Side-chain swaps in an antibody Fv against uroporphyrin-III C-methyltransferase

The starting design is an antibody Fv that sits across a helix and neighbouring loops of uroporphyrin-III C-methyltransferase from Alphaproteobacteria. All structures here are predicted, and every effect comes from comparing computed interfaces rather than from measurement.

Target: MAKQFDIDIARVHDEASDTDRTRLLVDRIWPRGIPKADLGHDDWIKDIAPTTELRKWFDHDPDKWREFRNRYLQELADNTDAVDRCLAWCRAGPVTLLFAAKDRDHNQAVVLRDYLKQRLKGSKS

Starting design: VH: QVQLVQSGAEVKKPGSSVKVSCKASGYNISTYLMHWVRQAPGQGLEWMGWIFIGYGRTQYNEKFKGRVTITADKSTSTAYMELSSLRSEDTAVYYCARLGGDIDYWGQGTTVTVSS VL: DIQMTQSPSSLSASVGDRVTITCKASQNTSTYPAWYQQKPGKAPKSLISSIDDRESGVPSRFSGSGSGTDFTLTISSLQPEDFATYFCQQNLRGRVTFGQGTKVEIK

The two are predicted to dock like this:
């Protein structure tokens, strides 16, 4: 059977109870109120995050979600180095994508998780 | 085809260093870790560390931290492992390997012999 | 790091025998170990890359099973070409740990 890759998302403030998952911070800016020593992240892949222009345009507005998703997917398609870094972690084991946004349903980690899963489909060599 | 081709055998004196190369081809090297593993004669496999070839991030087995340096040259798709302050117990076959993901691939191995 | 304790360290068996090799992880994980076969003078060869997925070209007599901390490689009917050393391997958060190996010898 084809290998299924295990990728989930969590807010940076959620309790990190699972010790066998790789934790990747996917915000461009370090989350406020969290010392770097306390996040427990394995990598900070800030270049995978939406551009500052796209983030500010979106401004967490759910009415803009569909267009944000489409524009972020276009950014990911052009962002080979950061995407490759994420893919390498996903192939090494289970991954949690960490995000700071309060809206758990409308943020870059949702889009990125789906994109990485799509990129990994049928990757059996 | 995925291939990992390593540099040739080395004979070294105690206290010196060795640098082994591993050239990768046949796949996108930036989407996998490249691991280094050694095997002393008659012994099991011992993980030394890995590198992301794409941007050079590394992680080491604590046993070797301070003596091992793993590097890469993305333009030639080549990883390197340098082990310093060699001792007789460092005599082993050294492998590069693409571990994790669908199928694992191993280099052919590089025999390093440390003797006075 | 996760330690992988493999047993037995060696065994003698005849062609046609059912062989089991066990591997115990020092802590519970969400992944199955990989299994490798190694013949003298050769690099290890993958048998089972994750969970229960056999590598291409690996005979159906090889199977992996287990959960939690206890895992097993089974060879249902040993063949002459199966006399080798077998290793389990766990890859967790990029860190790799090998079992010490099990040498399967002809009786």
């Amino acid at each position: 059977m084809a290998k299924q890759f295990d990728i989930d998302i969590a807010r940076v403030h959620d309790e990190a109870s699972d010790t066998d998952r790789t934790r990747l911070l996917v915000d461009r800016i370090w989350p406020r109120g969290i010392p770097k020593a306390d996040l427990g992240h394995d990598d900070w892949i800030k270049d995978i995050a939406p551009t500052t222009e796209l983030r500010k345009w979106f401004d967490h507005d759910p009415d803009k979600w569909r267009e944000f998703r489409n524009r972020y997917l276009q950014e990911l398609a052009d962002n080979t180095d950061a995407v490759d870094r994420c893919l390498a972690w996903c192939r090494a084991g289970p991954v949690t994508l960490l995000f700071a946004a309060k809206d758990r349903d409308h943020n870059q980690a949702v889009v990125l998780r789906d994109y990485l899963k799509q990129r990994l489909k049928g990757s059996k060599s | 085809q995925v291939q990992l081709v390593q540099s040739g055998a080395e004979v070294k004196k105690p206290g010196s260093s060795v640098k082994v190369s591993c050239k990768a081809s046949g796949y996108n090297i930036s989407t996998y870790l490249m691991h280094w593993v050694r095997q002393a004669p008659g012994q099991g496999l011992e993980w030394m560390g890995w590198i992301f070839i794409g941007y050079g991030r590394t992680q080491y087995n604590e046993k070797f931290k301070g003596r091992v340096t793993i590097t890469a040259d993305k333009s030639t798709s080549t990883a390197y492992m340098e082990l310093s302050s060699l001792r007789s117990e460092d005599t082993a076959v050294y492998y590069c390997a693409r571990l994790g993901g669908d199928i694992d691939y191993w280099g052919q191995g590089t025999t390093v012999t440390v003797s006075s | 790091d996760i330690q992988m304790t493999q047993s037995p360290s060696s065994l003698s068996a005849s062609v046609g025998d059912r062989v089991t090799i066990t591997c115990k992880a020092s802590q519970n994980t969400s992944t199955y170990p990989a299994w490798y076969q190694q013949k003298p003078g050769k690099a290890p060869k993958s048998l089972i890359s994750s969970i229960d997925d056999r590598e291409s070209g690996v005979p159906s007599r090889f199977s992996g099973s287990g959960s939690g901390t206890d895992f097993t490689l089974t060879i249902s009917s040993l063949q002459p070409e199966d006399f080798a050393t077998y290793f389990c391997q766990q890859n967790l958060r990029g860190r790799v740990t090998f079992g010490q190996g099990t040498k399967v010898e002809i009786k």

Numbering is sequential along each chain, and binder residues are marked heavy or light. Heavy CDR-H1 and CDR-H2 cover the target helix from D84 to R91, while heavy R57 forms a salt bridge with target D43. Light S30, L92 and R93 gather around the target's D20 loop. Each round alters the template, meaning the best design so far.

In round 1, the heavy G101D/Y105F variant's predicted grip on the target is looser than before. In CDR-H3, the aspartate gives up glycine's backbone hydrogen bond to target K3, lying against K3 and R91 and bonding to the R91 backbone instead. Heavy position 105 makes no lasting contact either way. These contacts do not explain the loss, and neither swap can be singled out.

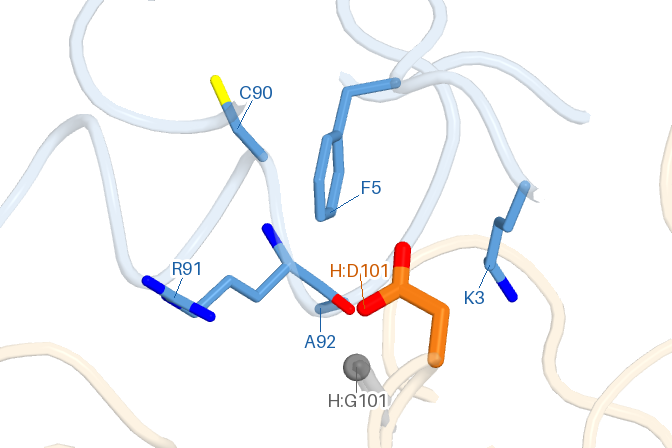
Heavy G101D near target K3 and R91, with the old side chain gray, the new one orange and target residues blue. Throughout, dashed lines are the polar contacts of just the one model drawn; the description keeps to bonds found in a majority of the models.

With heavy D102T and light R93Y in round 2, the modelled association seems to deteriorate sharply. Light R93, in CDR-L3, lies along target D20 to T22, hydrogen-bonds to the T19 backbone and pairs with D42. The variant adopts a different pose, with the tyrosine at target K3 and Q4 and the formerly peripheral heavy position 102 at T80 and D84. Either swap could be responsible.

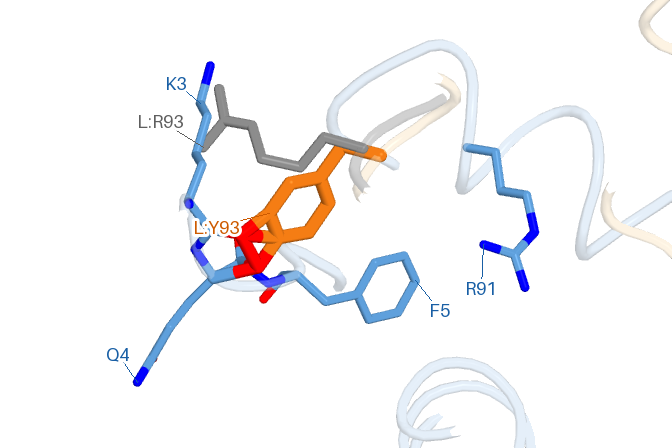
Light R93Y near target K3 and Q4, with the old binder laid onto the new pose.

Grafting light D53G onto the template in round 3 leaves its predicted grip about the same. This CDR-L2 aspartate only grazes target M1, so there is probably little to lose. Glycine makes no stable contact, although light I51 and D52 now meet target K3.

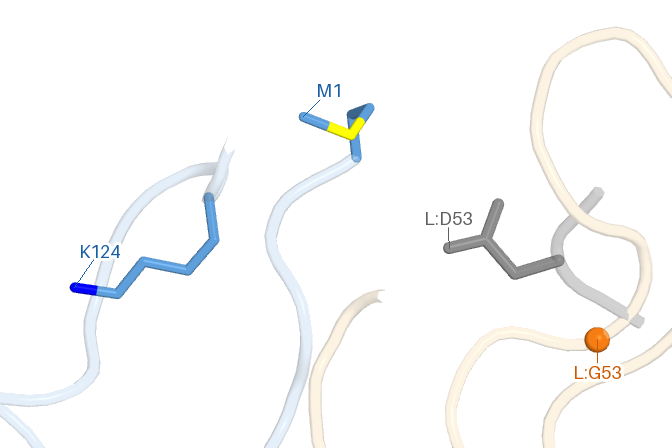
Light D53G with target M1 and K124.

In round 4, the computed effect of light R93N on binding is a large reduction. The variant cannot be placed reliably on the target. Asparagine is short and neutral, and presumably cannot replace arginine's reach along the D20 loop or its salt bridge to D42.

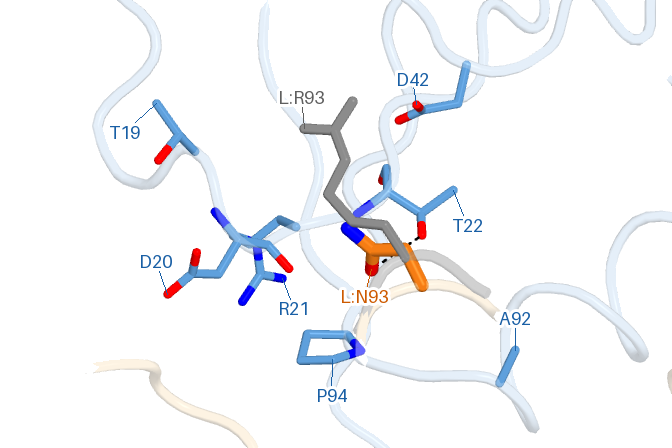
Light R93N with target T19 to T22 and D42.

Predicted binding, given light R93T in round 5, drops steeply. The pose is again uncertain, so no new contacts can be assigned. Like asparagine, threonine lacks arginine's length and charge, which suggests that these features anchor the light chain.

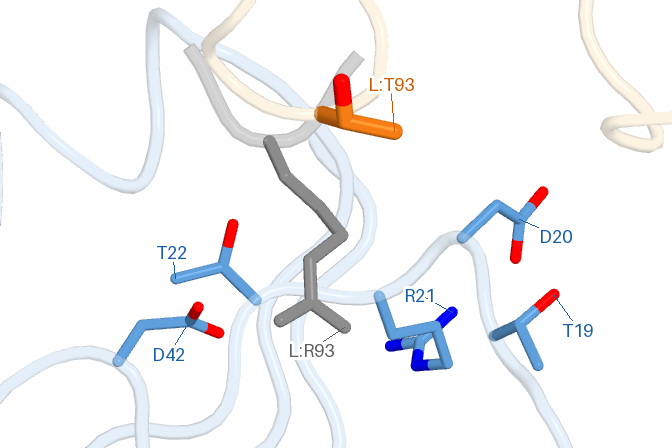
Light R93T near target D20 and D42, with the variant laid onto the earlier design's pose.

In round 6, the heavy T31S variant's modelled grip is tighter than before. Serine keeps this CDR-H1 position against target D84 and L87 and adds hydrogen bonds to R91 and the A88 backbone, while heavy N28 gains one to D84. Removing threonine's methyl group may let the loop settle closer to the helix. This variant replaces the starting design as the template.

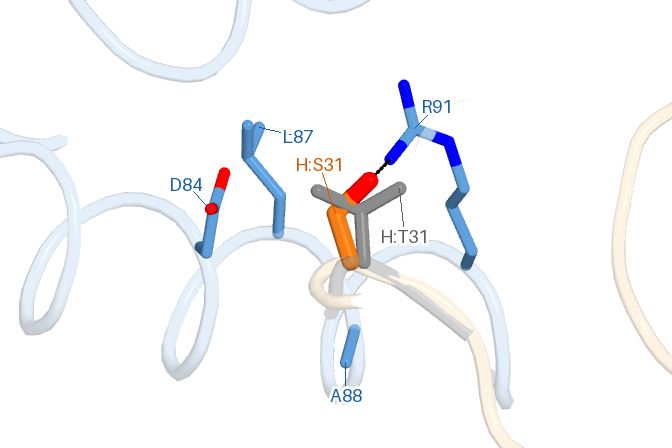
Heavy T31S with target D84, L87, A88 and R91.

With heavy G100W in round 7, the predicted association seems to deteriorate. Despite its size, tryptophan only brushes target R91 and A92, as glycine does, and heavy S31 loses its backbone bond to A88. The bulk in CDR-H3 probably disturbs the neighbouring loop for no return.

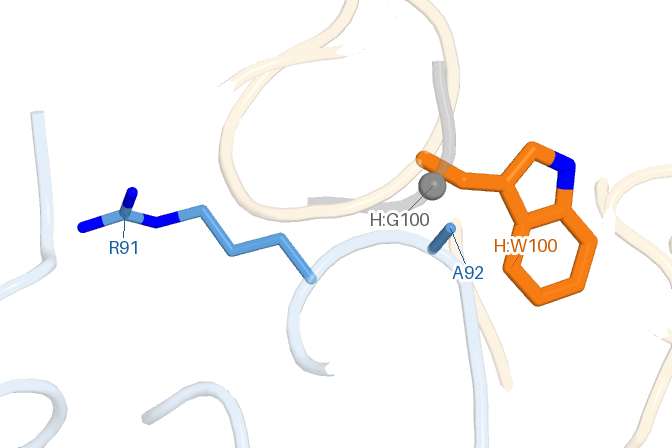
Heavy G100W with target R91 and A92.

Grafting light S30R onto the template in round 8 leaves its computed grip essentially unchanged. This CDR-L1 position trades hydrogen bonds to target D18 and D20 for a salt bridge with D18. Light T29 also loses contact with D20, and light R93 with T22, so gain and losses may cancel.

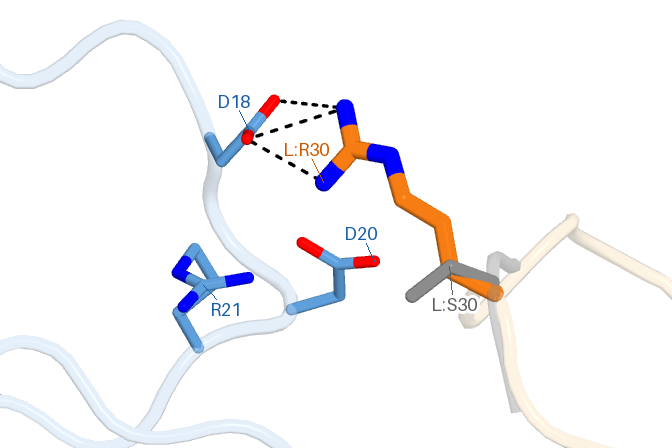
Light S30R near target D18 and D20, with the old binder laid onto the new pose.

In round 9, the predicted effect of heavy R57I on binding is a large reduction. The CDR-H2 arginine pairs with target D43 and bonds to the D42 backbone, whereas isoleucine merely rests against R85. The pose shifts and, despite new contacts elsewhere, heavy N28, S30 and S31 all let go of D84. A branched hydrocarbon appears ill suited to the acidic D42 and D43 loop.

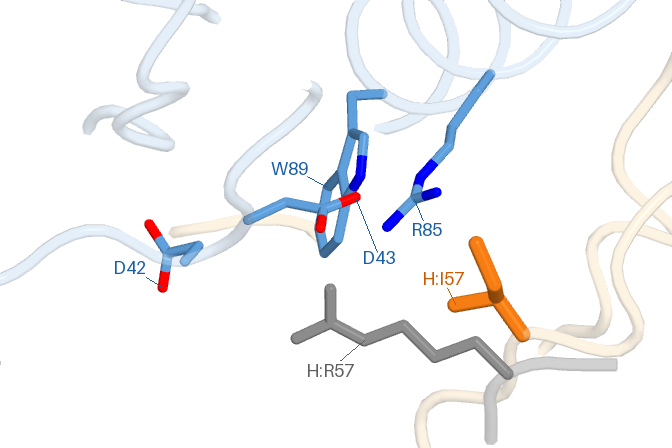
Heavy R57I with target D42, D43 and R85.

Modelled binding, given heavy R57K and light D53E in round 10, stays about level. Lysine lies against target D43 and W89 without arginine's salt bridge or hydrogen bond, and glutamate reaches M1 where aspartate only skims A2. A long, positive side chain may be enough at heavy position 57. Neither swap is kept from this round.

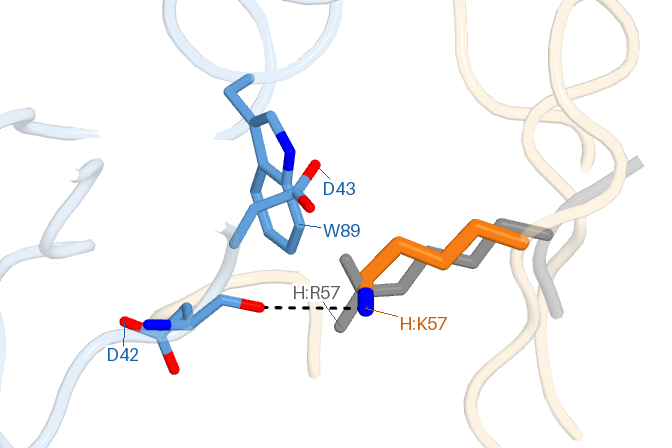
Heavy R57K with target D42, D43 and W89.

In round 11, the heavy R57K/G101Q variant's predicted grip is tighter than the template's. Glutamine retains glycine's backbone bond to target R91, adds a hydrogen bond to the C90 backbone and fits against F5, R91 and G93. Lysine keeps only the contact with D43. Heavy Y55 meets D81 but loses hydrogen bonds to D43 and R85, and heavy S31 loses its bond to A88. Glutamine's reach at the helix end is a plausible contributor, though it is never tested alone. Both swaps enter the template.

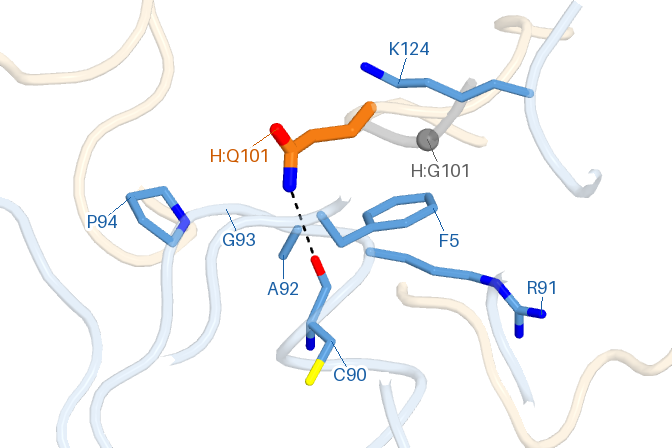
Heavy G101Q with target F5, C90, R91 and G93.

With heavy F52L in round 12, the computed association seems to improve. In CDR-H2, phenylalanine touches target A88, while leucine touches both R85 and A88, perhaps because the smaller side chain fits the helix surface better. Light R93 gains hydrogen bonds to the R21 and G40 backbones, although light T31 leaves P94. The swap is carried forward.

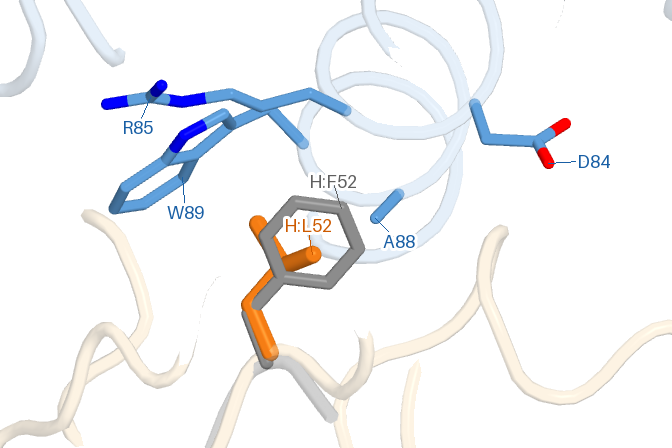
Heavy F52L with target R85, A88 and W89.

Grafting heavy Y55F and light G94P onto the template in round 13 loosens its predicted grip. Phenylalanine keeps tyrosine's contact with target R85 and adds D81, while proline meets W89 and A92 where glycine has no regular partner. However, light T31 and R93 lose hydrogen bonds to D20 and R21, respectively. Proline may constrain CDR-L3 unfavourably, but the missing tyrosine hydroxyl could also matter.

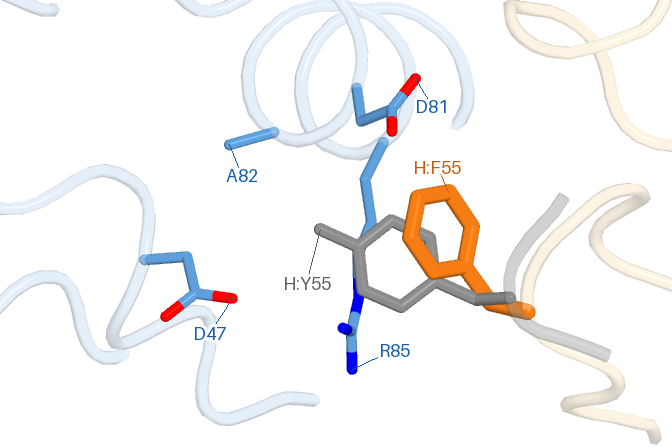
Heavy Y55F with target D81 and R85.

In round 14, the modelled effect of light S30N on binding is roughly neutral. Asparagine gives up serine's hydrogen bonds to target D18 and D20 and scarcely reaches the loop, where other light-chain contacts also lapse. A new bond from heavy Q101 to the G93 backbone may compensate in part. The template keeps serine.

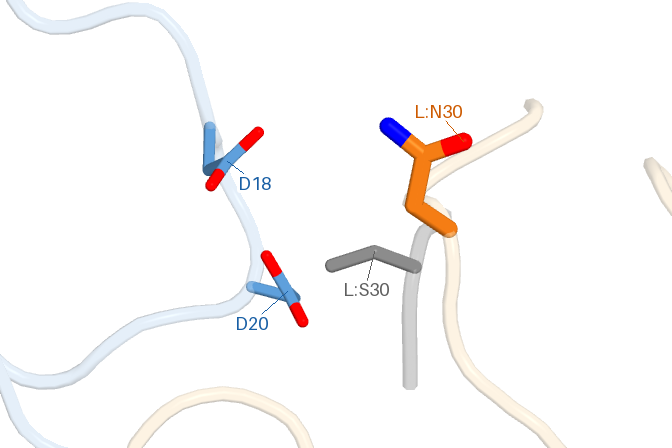
Light S30N with target D18 and D20.

Predicted binding, given heavy S31L/Q101N in round 15, drops sharply. Leucine still touches target D84 and L87 but loses serine's hydrogen bonds to R91. Asparagine keeps the bonds to the C90 and R91 backbones while exchanging G93 and K124 for K3. Heavy Y32 gains a bond to R91, but heavy N28 loses its bond to D84, and light R93 those to R21 and G40. Crowding in CDR-H1 and shorter reach in CDR-H3 are both possible causes.

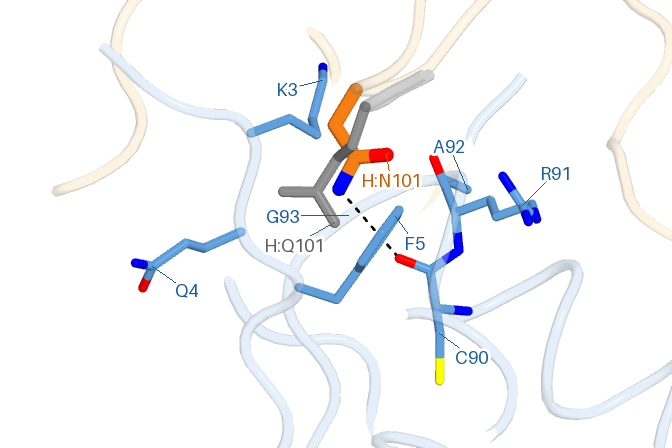
Heavy Q101N with target K3, C90, R91 and G93.

The best design overall comes from round 12. It carries heavy T31S/F52L/R57K/G101Q with an unchanged light chain and is predicted to bind far better than the start, through a confidently modelled interface.

Final design: VH: QVQLVQSGAEVKKPGSSVKVSCKASGYNISSYLMHWVRQAPGQGLEWMGWILIGYGKTQYNEKFKGRVTITADKSTSTAYMELSSLRSEDTAVYYCARLGQDIDYWGQGTTVTVSS VL: DIQMTQSPSSLSASVGDRVTITCKASQNTSTYPAWYQQKPGKAPKSLISSIDDRESGVPSRFSGSGSGTDFTLTISSLQPEDFATYFCQQNLRGRVTFGQGTKVEIK

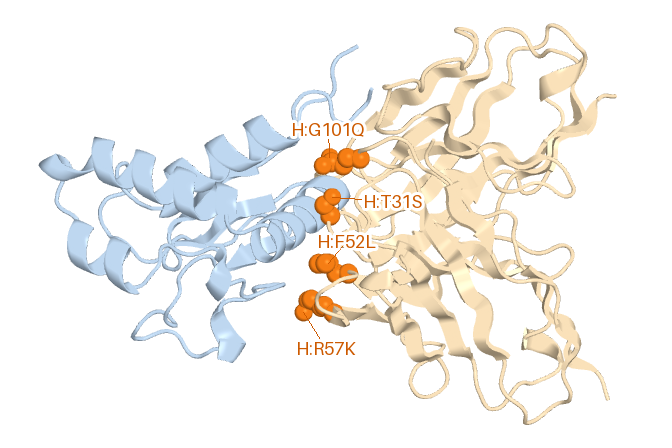
The final complex, with the target pale blue, the binder pale orange and side chains that differ from the start as orange spheres.

The predictions favor a binder that holds both the target's D81 to A92 helix and the acidic loops beside it. On the helix, they prefer a small hydrogen-bonding serine at heavy 31 and leucine over phenylalanine at heavy 52. Glutamine at heavy 101, favored together with heavy K57, reaches the backbone at the helix end. The loops call for long, positive side chains: arginine at light 93 for D20 and D42, and lysine or arginine at heavy 57 for D43. Light positions 30 and 53 tolerate the swaps tried without benefit. The predictions argue against neutral replacements at light 93, isoleucine at heavy 57 and bulk at heavy 100 and, less certainly because they come from paired swaps, against leucine at heavy 31, aspartate or asparagine at heavy 101 and proline at light 94.